A binder for this site on the DUF7674 domain-containing protein from Chloroflexota has to cover a largely helical surface where acidic and basic side chains lie close together, alongside exposed aromatic rings. A charge placed to pair with one neighbor can easily repel the next. Every statement about binding here, like every structure, comes from computation rather than experiment.

Target sequence: MSTWKRIAVQLFPEYSSGLDAFQKPHMNIYQVFFRFEEDIDKYIEANNQEILAKIFKFTEWCFEQRKSNRDIWNAAATAFLEHLADKDERAEIIPLWVKPDVFLDMKDEFKKRRERKGVGKFQILLKKYNQANSTNFQE

Starting minibinder, 91 residues: GEELRFLLKNLGEELEDFIRKVKIMNIPYPKEDLKEIERIAKEVPNSKNPLKYAKRLREIFAKMDDYPVRPIKRNALEAIKEVEKEIKKEQ

Modelled complex:
Amino acid sequence: MSTWKRIAVQLFPEYSSGLDAFQKPHMNIYQVFFRFEEDIDKYIEANNQEILAKIFKFTEWCFEQRKSNRDIWNAAATAFLEHLADKDERAEIIPLWVKPDVFLDMKDEFKKRRERKGVGKFQILLKKYNQANSTNFQE
Amino acid sequence: GEELRFLLKNLGEELEDFIRKVKIMNIPYPKEDLKEIERIAKEVPNSKNPLKYAKRLREIFAKMDDYPVRPIKRNALEAIKEVEKEIKKEQ
Repeated sequence: MSTWKRIAVQLFPEYSSGLDAFQKPHMNIYQVFFRFEEDIDKYIEANNQEILAKIFKFTEWCFEQRKSNRDIWNAAATAFLEHLADKDERAEIIPLWVKPDVFLDMKDEFKKRRERKGVGKFQILLKKYNQANSTNFQE
Repeated sequence: GEELRFLLKNLGEELEDFIRKVKIMNIPYPKEDLKEIERIAKEVPNSKNPLKYAKRLREIFAKMDDYPVRPIKRNALEAIKEVEKEIKKEQ
């Protein structure tokens, strides 16, 4: 079992049952992140801090593996992180959960996706992000 | 109107995102279908007949099996739906 899969299975007993349980042989890293993307709205609505913290801890670890395992970095970016910008409710958690080095790397994609939802919506996110994280990122 | 033009621009961008994800994940959809989606992505923002494109896109997507945990097609299908709704309102 790969390192990322062992970590995911250990961190997420919530995903240990059913046809797409994380331990199943057919589950790859993209499918894991797609499940987080599919479920994130209910975790936000419920304000489930515990599972949000675990999801973002795992996401950050995967994103940090860019040099050693580009696939798990790419899955974190394309299957999950970029989709945080798809909805207003999701975008509100970016200043809380996405660390500055990740935000900077994702900034252009976040801008593209927020602007699809309305002119000026990226500027709103950026201002909130800079306030919450004491950064001075620019468009 | 202006709202329809905005929605058509967004549809083009969602189709480009779909193509990008198919390429990144090496999903073996037929190349002819991917080329047609790519062509439509470029043309649809300035189209004077967007229902023709919406119909064609639905035909192409209907032939494509869902990739596991189906967010790949979800945003594009939602963008098609928003265009169709807006055209109905203007009629």

The binder faced the target with helices 1 and 4. Each mutant was made from, and compared with, the best design so far, called the template.

## E13A

Binder Glu13, in helix 1, packed against target Arg116 and formed a salt bridge with it. Alanine was predicted to be tolerated, with no real change, and the template was kept. Ala13 still packed there, although binder Asn10 lost its hydrogen bond to the Arg116 backbone. The salt bridge appeared dispensable.

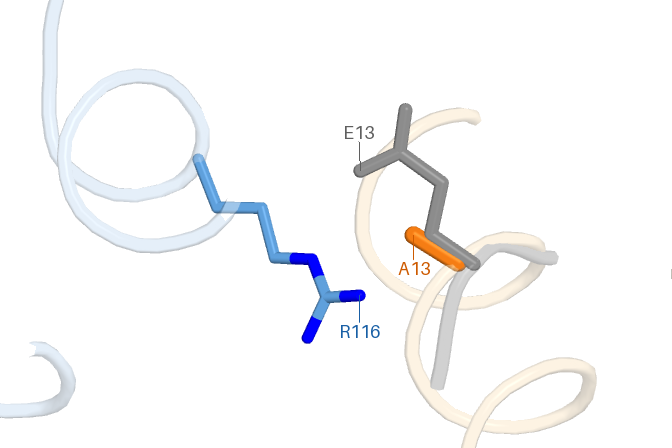
E13A beside target Arg116, with the old side chain in gray, the new one in orange and the target in blue. These views use one predicted model apiece and draw its polar contacts as dashes; some don't hold up in repeat predictions, and the text doesn't count them.

## I24A

Binder Ile24, also in helix 1, only grazed target Tyr30, Asn74 and Thr78. The mutant ranked worse and could not be placed confidently on the target. Such light contacts did not explain the loss.

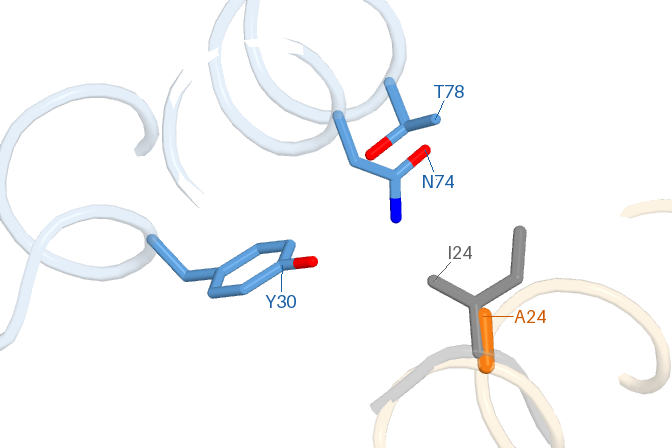
I24A laid onto the template's pose, with target Tyr30, Asn74 and Thr78.

## K21R

Binder Lys21 packed on target Thr78, paired with Glu82 and hydrogen-bonded to His83, close to the like charge of Arg113. Predicted affinity was far lower with arginine, and no reliable pose emerged. Since the charge was preserved, the broader guanidinium group may have fitted poorly among these neighbors.

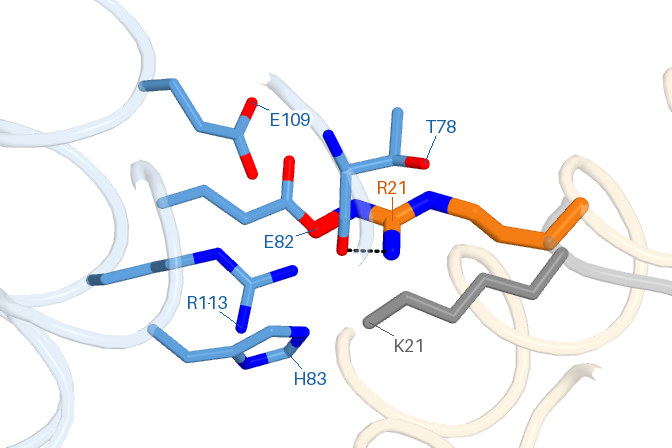
K21R with target Thr78, Glu82, His83, Glu109 and Arg113.

## R20K/R74S

Binder Arg20, in helix 1, bridged target Glu82 and Glu109, near Lys112 and Arg113. In helix 4, binder Arg74 paired with target Glu37, near Arg90. The double mutant was predicted to bind far worse, and its placement was uncertain. Lysine may span two carboxylates less well, and serine cannot form a salt bridge, but the two effects could not be separated.

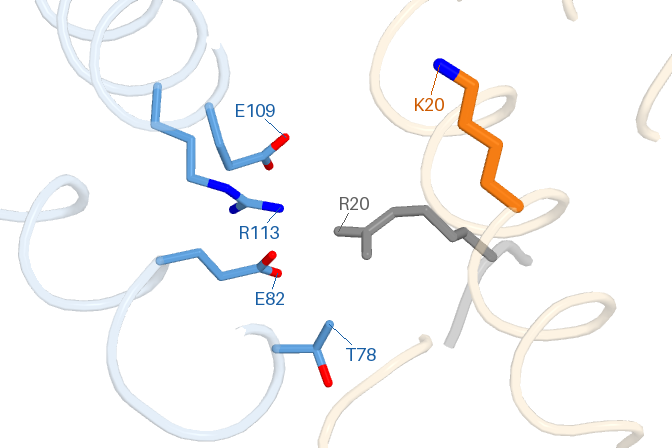
R20K with target Thr78, Glu82, Glu109 and Arg113.

## E13D/I24S

This mutant shortened binder Glu13, which paired with target Arg116, and made a polar residue of binder Ile24, at the edge of target Tyr30, Asn74 and Thr78. It ranked far better and became the template. Asp13 scarcely reached Arg116, while Ser24 hydrogen-bonded to Asn74. Binder Tyr67 also gained a hydrogen bond to target Asn28, and binder Arg74 was no longer close to target Arg90. A hydroxyl plausibly suited the Asn74 amide, though neither mutation was tested alone.

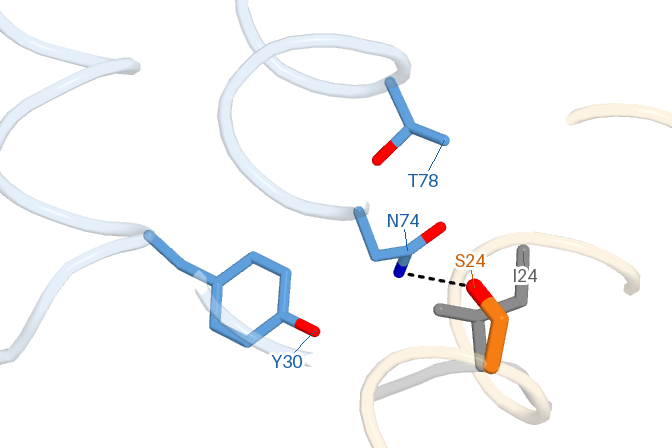
I24S with target Tyr30, Asn74 and Thr78.

## K21T/I72S

Binder Lys21 engaged target Glu82 and His83, and binder Ile72, in helix 4, rested on target Phe34. Together the mutations were predicted to be severely damaging. Thr21 made no consistent contact, and Ser72 only brushed target His83. New contacts elsewhere, including a salt bridge from binder Arg70 to target Glu38, evidently did not make up for losing both a polar anchor and hydrophobic packing.

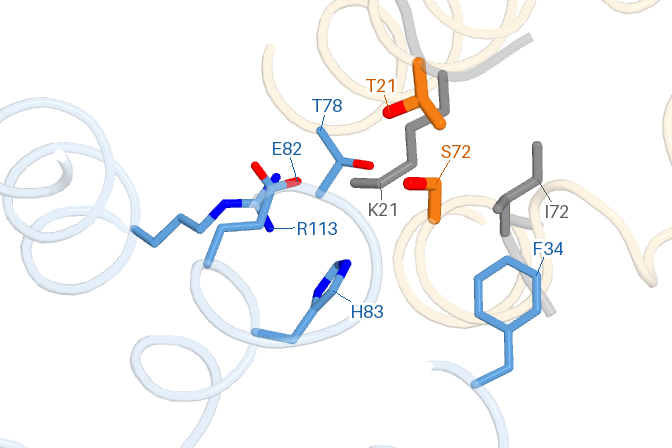
K21T/I72S with target Phe34, Thr78, Glu82, His83 and Arg113.

## D17F

Binder Asp17, in helix 1, formed salt bridges with target Lys112, Arg113 and Arg116, despite nearby Glu109. Phenylalanine was expected to hurt badly. The model gave no dependable pose, probably because a bulky neutral ring could not satisfy that basic cluster.

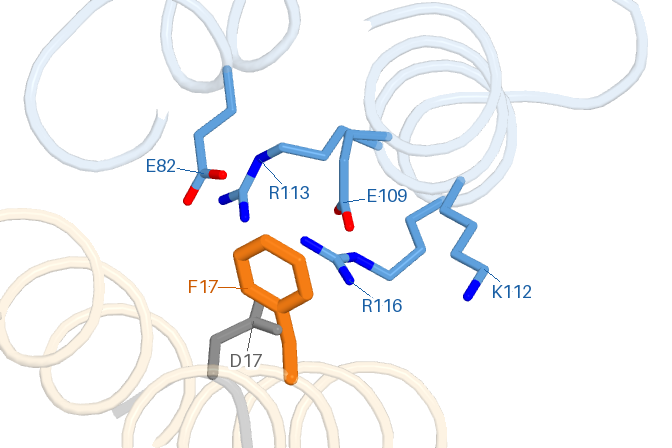
D17F with target Glu82, Glu109, Lys112, Arg113 and Arg116.

## E14Y

Binder Glu14 made a salt bridge to target Arg116. With tyrosine, predicted affinity was much lower and the docking was uncertain. Unlike its neighbor at position 13, this acid seemed to matter, although the ring's bulk could also have been responsible.

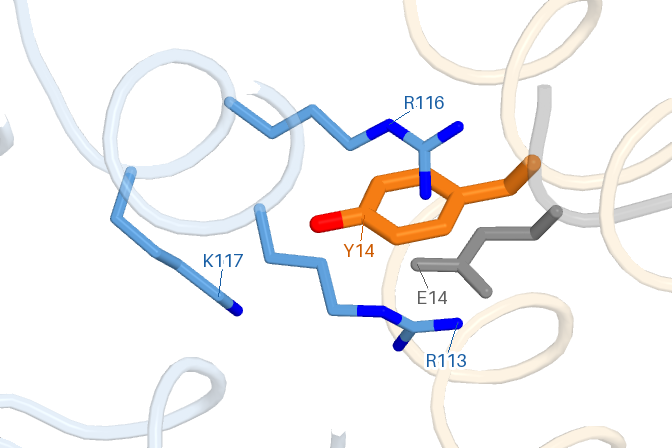
E14Y with target Arg113, Arg116 and Lys117.

## R74E

Binder Arg74 paired with target Glu37. Reversing its charge gave a mutant that ranked far worse and lacked a convincing pose. An attraction had likely become a repulsion, with target Glu38 adding more negative charge nearby.

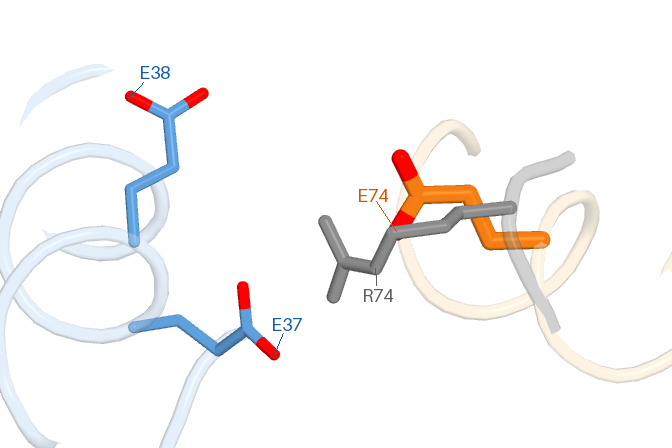
R74E with target Glu37 and Glu38.

## Y67E

Binder Tyr67, in helix 4, packed on target Gln31 and Phe34 and hydrogen-bonded to Asn28 and the Gln31 backbone. The mutant was predicted to bind worse. Glu67 held no lasting contact, suggesting that a flexible carboxylate could not replace the ring's flat packing surface and hydroxyl.

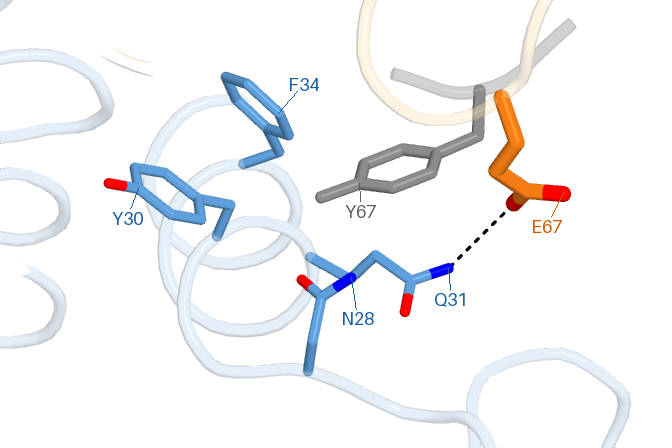
Y67E with target Asn28, Tyr30, Gln31 and Phe34.

## R20I

Binder Arg20 reached both Glu82 and Glu109 on the target. Isoleucine was predicted to be highly damaging, and left the binding mode unresolved. Short and uncharged, it could serve neither acid, so those salt bridges probably outweighed any repulsion from target Lys112 and Arg113.

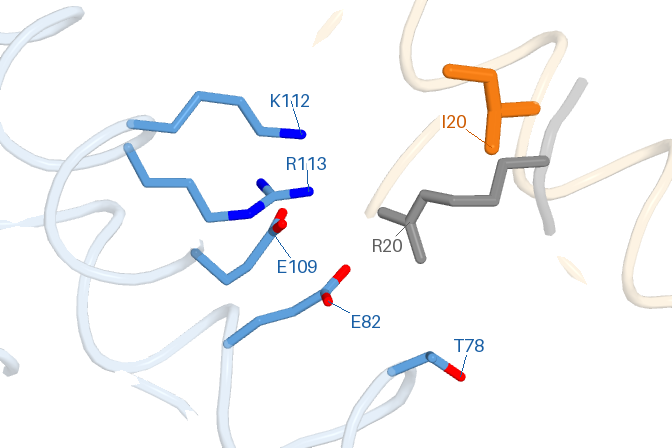
R20I with target Thr78, Glu82, Glu109, Lys112 and Arg113.

## P68R

Binder Pro68, in helix 4, made only glancing contact with target Phe34. Arginine ranked far worse, with no trustworthy pose. Its charged tip may have been poorly accommodated on this uncharged patch.

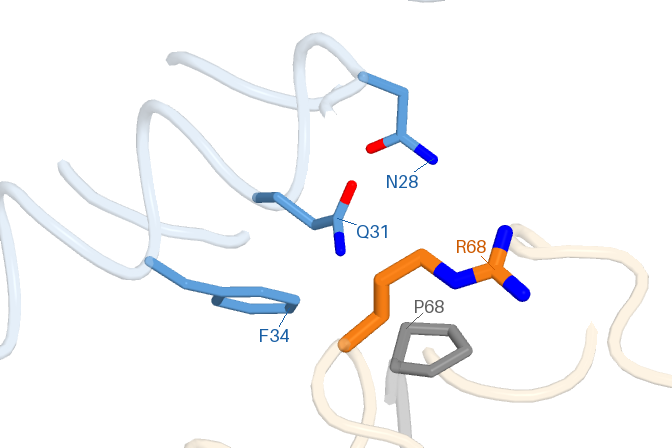
P68R laid onto the template's pose, with target Asn28, Gln31 and Phe34.

## P71M

One turn along, binder Pro71 packed on target Phe34. Methionine was expected to help, and this mutant became the template. Met71 kept that contact and extended to target Glu38, although binder Met25 stopped packing on Phe34. The longer nonpolar side chain probably covered more of the target helix.

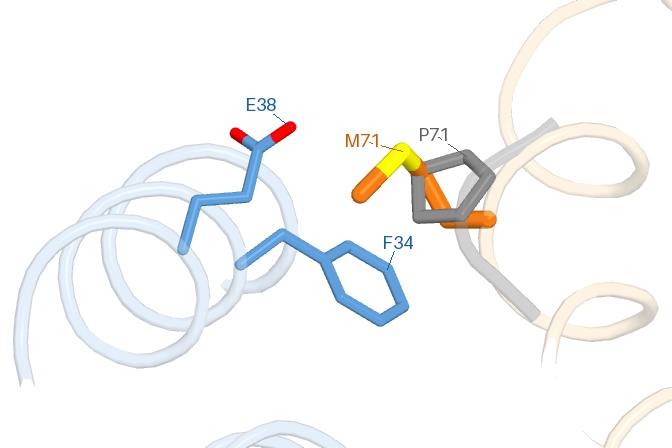
P71M with target Phe34 and Glu38.

## P68M

Binder Pro68, still at the fringe of target Phe34, was changed to methionine. Predicted affinity was higher, and the mutation was carried forward. Met68 packed on target Tyr30, Gln31 and Phe34. Binder Met25 regained Phe34, and binder Tyr67 traded its hydrogen bond to the target's Gln31 backbone for one to Glu38. Given the arginine result, nonpolar reach seemed to count for more than length alone or the removal of proline.

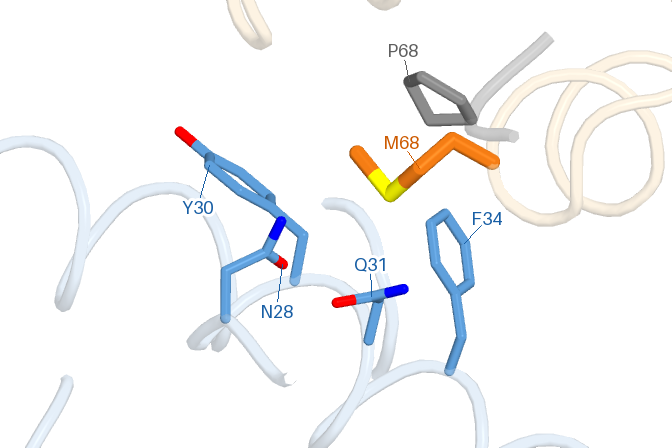
P68M with target Asn28, Tyr30, Gln31 and Phe34.

## D13Y/S24A

Binder Asp13 lay just within reach of target Arg116, and binder Ser24 hydrogen-bonded to target Asn74. The pair of mutations ranked far worse. Tyr13 packed on Arg116, but binder Phe6 and Asn10 lost their contacts with that arginine. Ala24 merely skimmed target Tyr30 and Asn74. Crowding by the ring, loss of the hydroxyl, or both could have been the cause.

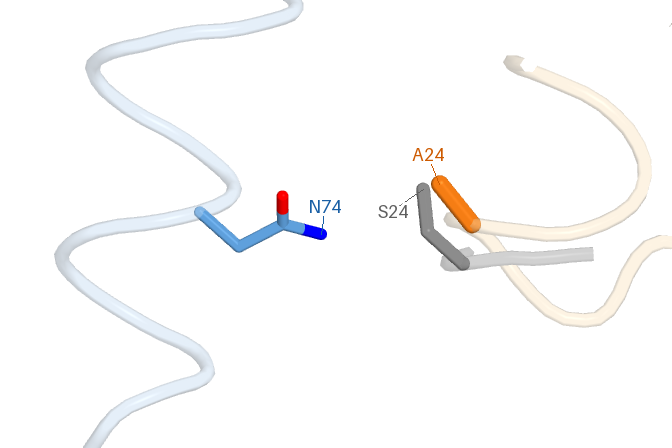
S24A with target Asn74.

## K21V/S24L

Binder Lys21 contacted target Thr78, including its backbone, as well as Glu82 and His83, while binder Ser24 bonded to target Asn74. This mutant was predicted to bind much worse. Val21 hardly met Glu82, and Leu24 only grazed the target's Tyr30, Asn74 and Thr78. Both hydrophobic replacements gave up polar bonds for little packing, so either may have contributed.

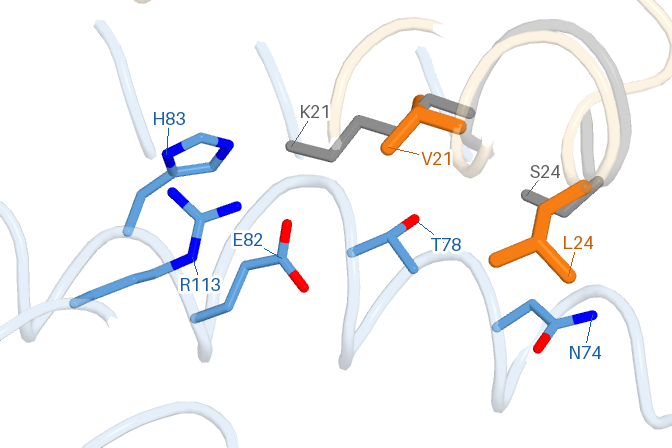
K21V/S24L with target Asn74, Thr78, Glu82, His83 and Arg113.

## What the target wants

The best design overall carried E13D/I24S/P68M/P71M. It ranked far better than the start, and its predicted interface was confident.

Final sequence: GEELRFLLKNLGDELEDFIRKVKSMNIPYPKEDLKEIERIAKEVPNSKNPLKYAKRLREIFAKMDDYMVRMIKRNALEAIKEVEKEIKKEQ

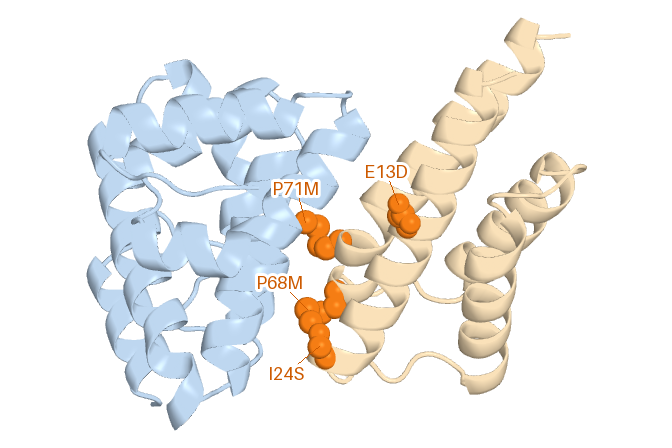
The final complex, with the target in pale blue, the binder in pale orange and the side chains that differ from the start as orange spheres.

The predictions favored matched charges along binder helix 1. Glu14 and Asp17 faced the target's basic cluster of Lys112, Arg113 and Arg116. Binder Arg20 spanned target Glu82 and Glu109, and binder Lys21 engaged target Thr78, Glu82 and His83. Binder position 13 did not need its salt bridge. Serine at 24 offered a hydrogen bond to target Asn74, though its benefit was seen only together with E13D.

On binder helix 4, the predictions favored nonpolar packing around target Phe34, supplied by Tyr67, Met68, Met71 and Ile72 with support from Met25 in helix 1. They also favored keeping binder Arg74 opposite target Glu37.

The changes they disfavored were aromatic rings in place of the binder's acids at 14 and 17, isoleucine at 20, glutamate at 67 or 74, and arginine at 68. Matching charge was not always enough, since even arginine in place of binder Lys21 was predicted to bind far worse.